User: How can a nanobody grip a site where exposed aromatic and aliphatic side chains on strands lie beside loops carrying both kinds of charge? The target is a YwqK family antitoxin from Corynebacterium alimapuense.

Target: MIIKGDILTHFHSGGETKARGRIVADDPARMVGRWEFFKKAGFLWNIGNFDEDSRKHGDWTRYREDGSVEVAQVFEHGRRIS

Starting nanobody: QVQLQESGGGLVQAGGSLRLSCAGSGRFSDNYIIAWFRQAPGKEREFVSSIFWDTGSTVYRDSVKGRFTIARDNAANAVYLQMNSLKPEDTAVYYCAAIDLYTGERYWGQGTQVTVSS

Backbone model:
């Protein structure tokens, strides 16, 4: 994995991007804000936001390989509300 | 869902060493970050170190770099925190956490007390 500023990029074992997003500088395991997740094949699989406590918050969208929406979720501080 | 059990805490003199262990009740997912946090009396819980379960990549808070080492043991389904050159400021309850990178869910252990005397 690589950290540049407050952006963390983590990789699949083959070197493909697996996850990317912002972390809190004093707590670098702490995910915040917008995060993108990719399958090993390279397509964007999941996207959404984490709140200040690294809980899912707001819209979360999971995609199929063809780019169509598989699941759309809404979270409120880690609790799925739809 | 995974249950975590910490061990290895205790009383040690300044300059001493301790090794904390965090064992999972089931196999950790390749999507997990396993992390150590600590909380001293009257203070907020703070990040100490983490390891990505799938690759073994590590992160440390600046104040423990060079003194603490986090490592994984895949066969034991466990993570260890080797704490060297301990200082009284390291005194805290140490918590293990498993963080699912894909869901944001966090699973916490019960904590283990580390006390460093001068």
């Amino acid at each position: 994995m690589i950290i540049k500023g407050d952006i963390l990029t983590h990789f699949h074992s083959g070197g493909e991007t697996k996850a990317r997003g912002r972390i809190v500088a004093d707590d670098p395991a702490r995910m915040v804000g917008r995060w993108e997740f990719f399958k090993k094949a390279g397509f964007l699989w999941n996207i959404g936001n984490f709140d200040e406590d690294s809980r899912k918050h707001g819209d979360w969208t999971r995609y199929r390989e063809d780019g169509s929406v598989e699941v759309a979720q809404v979270f409120e501080h880690g609790r799925r509300i739809s | 869902q995974v249950q975590l059990q910490e061990s290895g805490g205790g009383l040690v003199q300044a300059g001493g060493s301790l090794r904390l262990s965090c064992a999972g009740s089931g196999r950790f997912s390749d999507n997990y970050i396993i992390a150590w946090f600590r909380q001293a009396p009257g203070k907020e819980r703070e990040f100490v170190s983490s390891i990505f379960w799938d690759t073994g990549s590590t992160v440390y808070r600046d104040s423990v770099k060079g003194r603490f080492t986090i490592a994984r043991d895949n066969a034991a389904n466990a993570v260890y925190l080797q704490m060297n050159s301990l200082k009284p400021e390291d005194t805290a309850v140490y918590y293990c956490a498993a963080i699912d990178l894909y869901t944001g869910e966090r699973y916490w252990g019960q904590g283990t007390q580390v006390t460093v005397s001068s």

Model: It has to cover greasy surface without leaving polar groups buried and unpaired. All structures and binding outcomes here are computed, and none has experimental support. Numbering is sequential along each chain, not an antibody scheme. Each mutant is built on the incumbent, the best design so far, and compared with it.

User: What does L101→M in CDR3 do?

Model: Predicted binding is greatly improved, and this mutant becomes the incumbent. Leucine rests against target A19, M31 and W35, while methionine keeps only W35. Its flexible, sulfur-containing chain may suit the indole better, but the contacts alone don't explain the gain.

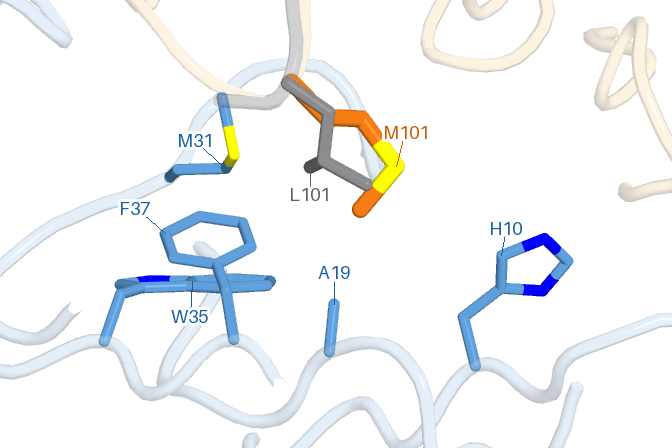
L101→M near target H10, A19, M31, W35 and F37, with the old side chain gray, the new one orange and target residues blue. These views use one predicted model apiece and draw its polar contacts as dashes; a bond that most other predictions lack is treated as absent in the text.

User: And I33→T in CDR1 with G104→S in CDR3?

Model: The pair ranks far worse. I33 only grazes target A29, as G104 does target M31, F50 and S54, yet the mutant has no reliable docked arrangement. Either substitution could be responsible.

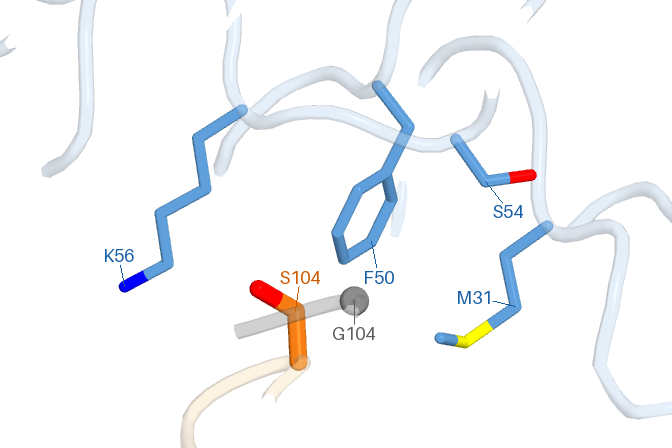
G104→S with target M31, F50, S54 and K56.

User: What about I33→Y alone?

Model: It is far less likely to bind, by the model. The light touch on target A29 gives way to an uncertain complex. Isoleucine may support the binder's loops in a space unsuited to a large ring.

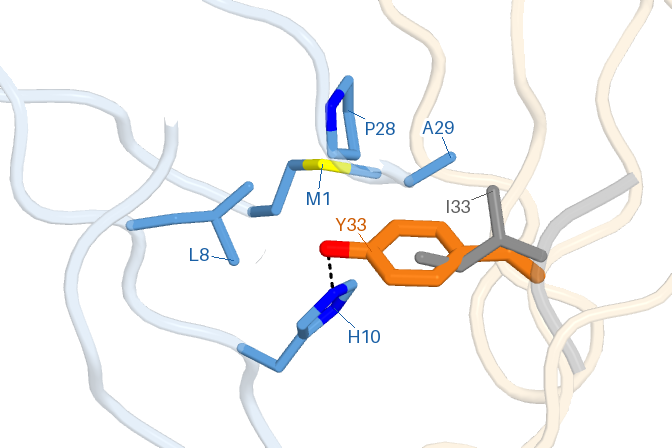
I33→Y with target M1, L8, H10, P28 and A29.

User: How does S57→K in CDR2 fare?

Model: Predicted binding is sharply reduced. Serine hydrogen-bonds to the backbone of target M1, which lysine merely brushes. Binder M101 picks up target H10, apparently too little to compensate.

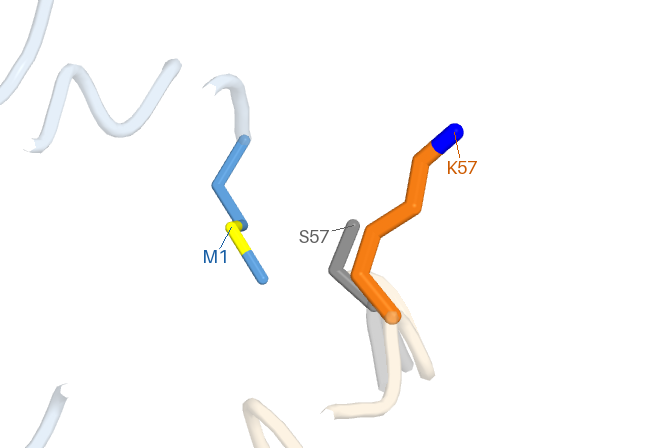
S57→K beside target M1.

User: And R106→P in CDR3?

Model: It ranks worse. Arginine hydrogen-bonds to the backbone of target A29, despite the like charge of target R30 nearby. Proline cannot donate that bond and makes no lasting contact, which probably outweighs any relief from repulsion.

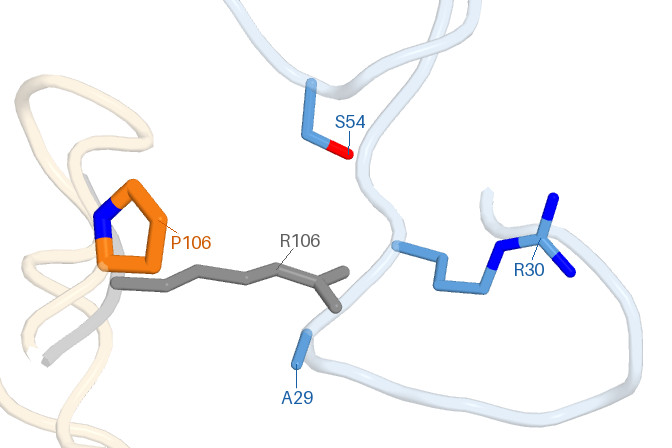
R106→P with target A29, R30 and S54.

User: What happens with V59→I in CDR2?

Model: It is computed to be favorable and is carried forward. Both residues nestle against target M1, I3 and P28, so the extra carbon plausibly fills the same hydrophobic patch more fully.

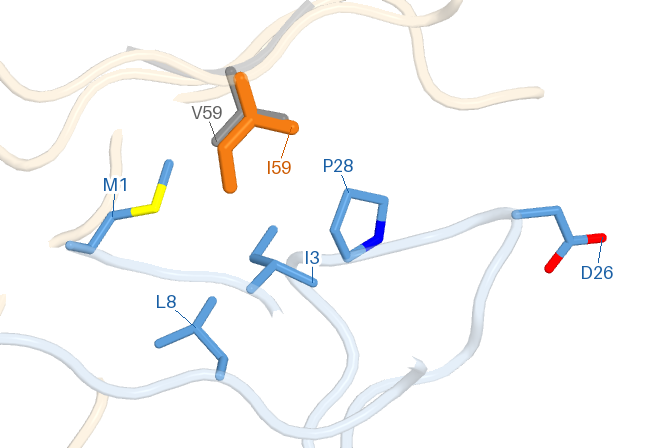
V59→I with target M1, I3, L8, D26 and P28.

User: And F52→R in CDR2?

Model: That is computed to be strongly unfavorable. Phenylalanine lies across target M1, L8 and H10; with arginine, the model finds no convincing placement. A charge probably suits this largely nonpolar surface poorly.

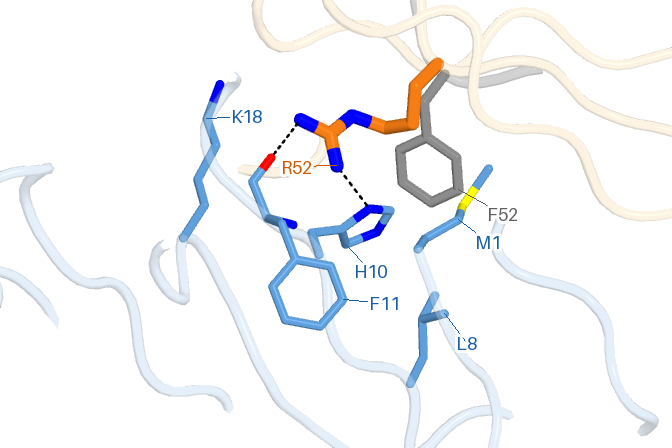
F52→R with target M1, L8, H10, F11 and K18.

User: What of Y102→I with T103→F, both in CDR3?

Model: Together they rank far worse. Isoleucine retains tyrosine's packing on target F37 and W45 and adds a backbone hydrogen bond to target K56. Phenylalanine leans on K56, where threonine skims target F50, S54 and K56, and binder framework F47 gains target A29. These contacts don't explain the drop, and neither substitution is isolated.

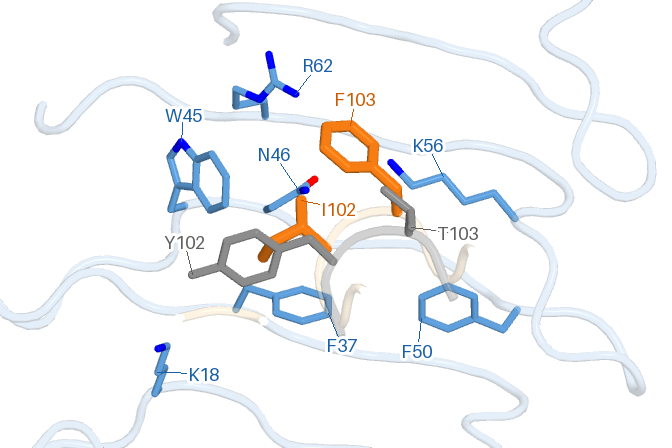
Y102→I and T103→F with target K18, F37, W45, N46, F50, K56 and R62.

User: And F52→L with I59→Q in CDR2?

Model: Predicted binding is heavily reduced. The original residues cover target M1, I3, L8, H10 and P28 between them, while the mutant cannot be placed with confidence. Losing the ring, adding a polar amide, or both may disrupt that cover.

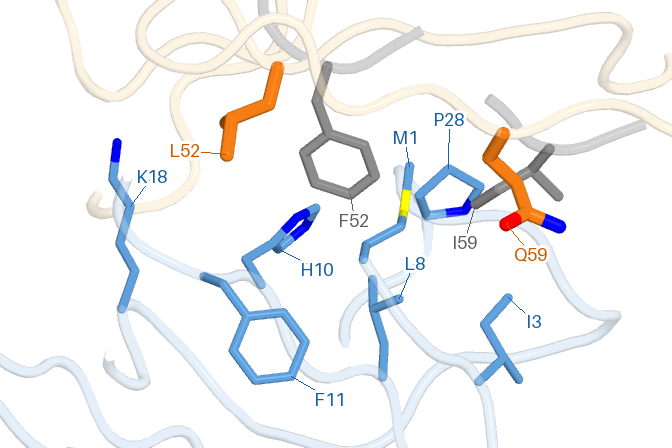
F52→L and I59→Q with target M1, I3, L8, H10, F11, K18 and P28.

User: How about S57→W?

Model: By the model, it is much less likely to bind. Serine's bond to the target M1 backbone goes, and no dependable complex emerges. Taken with lysine, this suggests a need for a small hydrogen-bonding side chain.

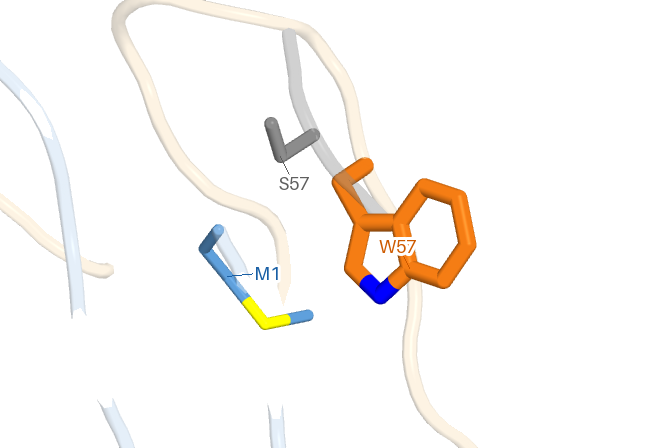
S57→W beside target M1.

User: And D54→E in CDR2?

Model: It ranks far worse. Aspartate packs against and hydrogen-bonds to target H10, and forms a salt bridge with target K18. Glutamate keeps the bridge but moves to target H12 and S13, bonding to the S13 backbone. Binder F52 and Y102 gain K18, but F52 loses target M1 and L8, and binder T55 loses H10. The longer chain seems to pull CDR2 out of position.

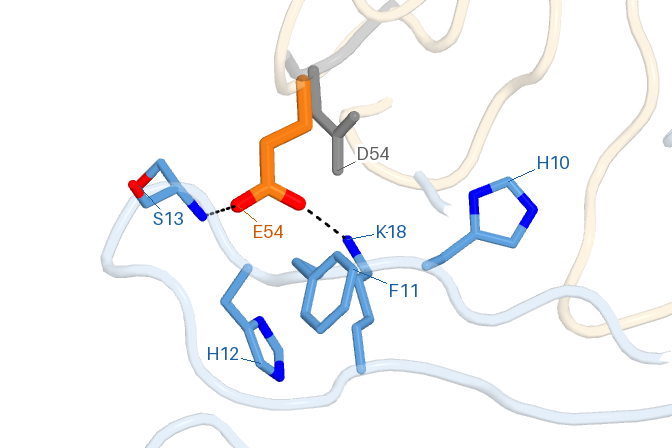
D54→E with target H10, F11, H12, S13 and K18.

User: What about N31→H in CDR1 with T58→D in CDR2?

Model: Predicted binding is improved, making this the incumbent. Before and after, position 31 scarcely reaches target K18 and position 58 scarcely reaches target M1. Binder M101's contact with target W35, seen earlier, registers again. Any benefit may be indirect, and neither substitution can take sole credit.

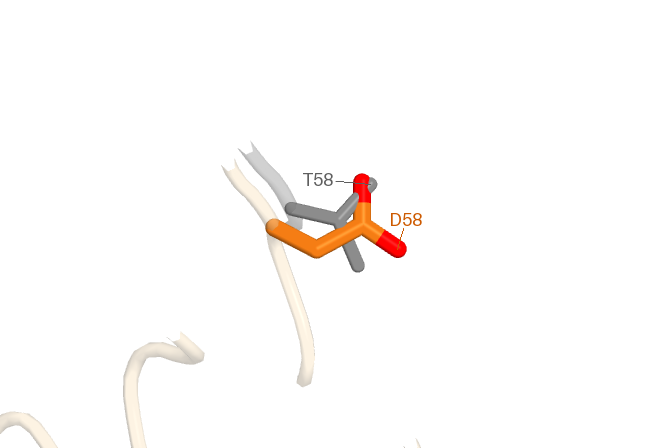
T58→D, with no target residue close enough to draw.

User: And T103→S?

Model: Predicted binding is essentially unchanged, so threonine stays. Both residues only skim target F50, S54 and K56, suggesting that the methyl group contributes little.

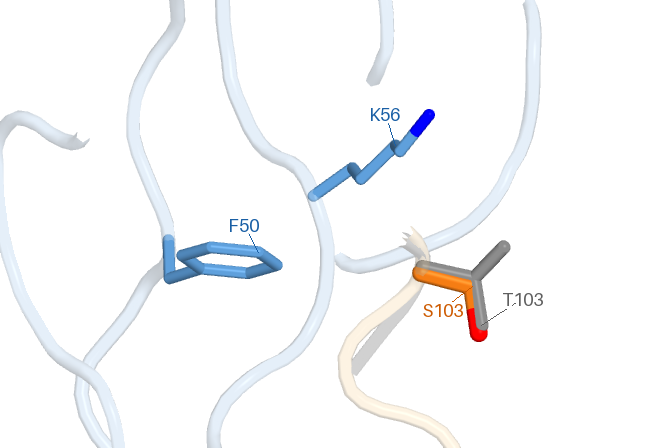
T103→S with target F50 and K56.

User: What does D54→S with Y102→R do?

Model: The combination is computed to be highly unfavorable. Aspartate engages target H10 and K18, while tyrosine packs against target F37 and W45, its backbone bonding to target K56. The mutant has no trustworthy pose. Removing an acid and adding a base near K18 could both hurt, but their effects can't be separated.

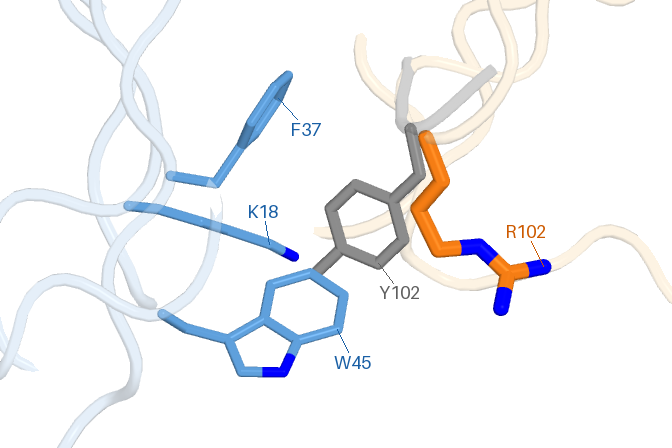
Y102→R laid onto the earlier design's pose, with target K18, F37 and W45.

User: And G104→W?

Model: The mutant ranks far worse. Glycine sits just within reach of target M31, F50 and S54; with tryptophan, the docking becomes uncertain. The loop may need glycine's small size or backbone freedom, which would also fit the earlier serine pair.

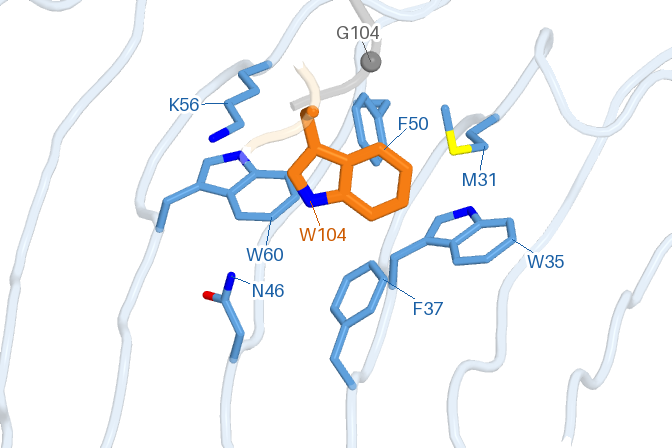
G104→W with target M31, W35, F37, N46, F50, K56 and W60.

User: How does Y102→H fare?

Model: It ranks about the same, and tyrosine is retained. Histidine still rests on target F37 and W45. The backbone bond to target K56 disappears, while binder I99 gains target A29. A smaller aromatic ring seems sufficient.

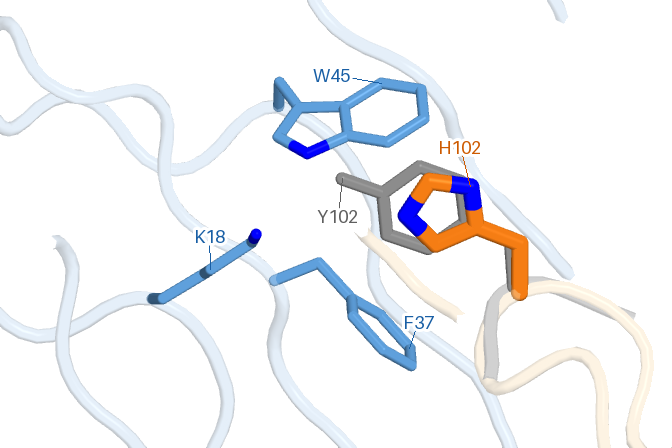
Y102→H with target K18, F37 and W45.

User: And F52→P?

Model: Predicted binding is greatly reduced. Of target M1, L8 and H10, proline keeps only M1. Binder D54 loses its hydrogen bond to H10, T55 loses H10 too, and I59 leaves target P28. Binder I33 and M101 gain H10 and I99 gains target A29, but the CDR2 grip appears to unravel.

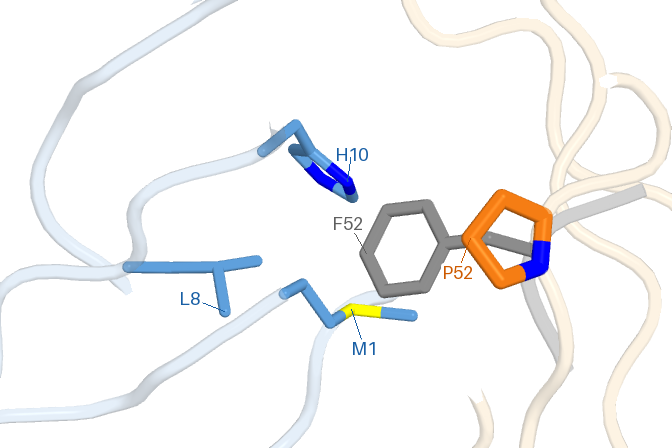
F52→P with target M1, L8 and H10.

User: What about F52→I?

Model: It is far less likely to bind, by the model. Isoleucine holds target M1 and H10 but misses L8. Binder T55 loses H10, and M101 trades target W35 for H10. Hydrophobicity alone seems insufficient without phenylalanine's broad, flat ring.

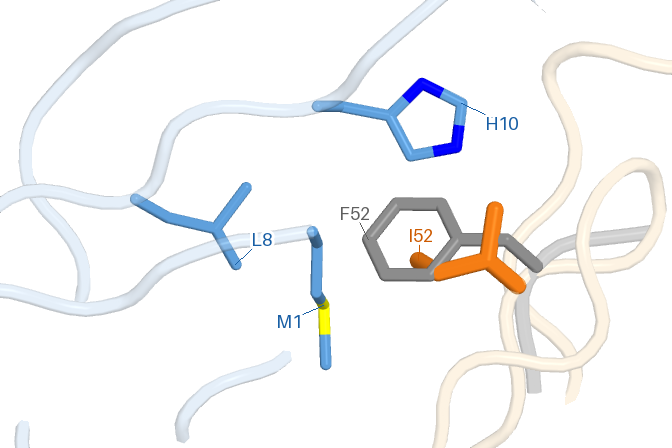
F52→I with target M1, L8 and H10.

User: Which design comes out best overall?

Model: The one carrying N31→H, T58→D, V59→I and L101→M. It ranks far better than the start, with a confidently predicted interface.

Final nanobody: QVQLQESGGGLVQAGGSLRLSCAGSGRFSDHYIIAWFRQAPGKEREFVSSIFWDTGSDIYRDSVKGRFTIARDNAANAVYLQMNSLKPEDTAVYYCAAIDMYTGERYWGQGTQVTVSS

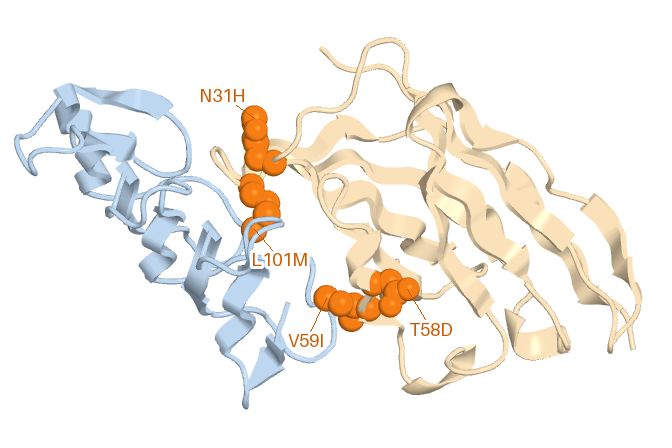
The whole final complex, target pale blue and binder pale orange, with side chains that differ from the start as orange spheres.

User: So what does this target want from a binder?

Model: In CDR2, the predictions favor phenylalanine at 52 across target M1, L8 and H10, a short acid at 54 for target H10 and K18, serine at 57 for the target M1 backbone, and isoleucine at 59 against target M1, I3 and P28.

In CDR3, they favor methionine at 101 against target M31 and W35, and tyrosine or histidine at 102 against target F37 and W45. Arginine at 106 bonds to the target A29 backbone and, in the final design, forms a salt bridge with target D27. Binder framework F37 and F47 also cover D27, though they are never varied. H31 and D58 are supported only as a pair.

The predictions argue against replacing the ring at 52, lengthening the acid at 54, putting proline at 106, or adding bulk at 33, 57 or 104, even where the existing residue hardly meets the target.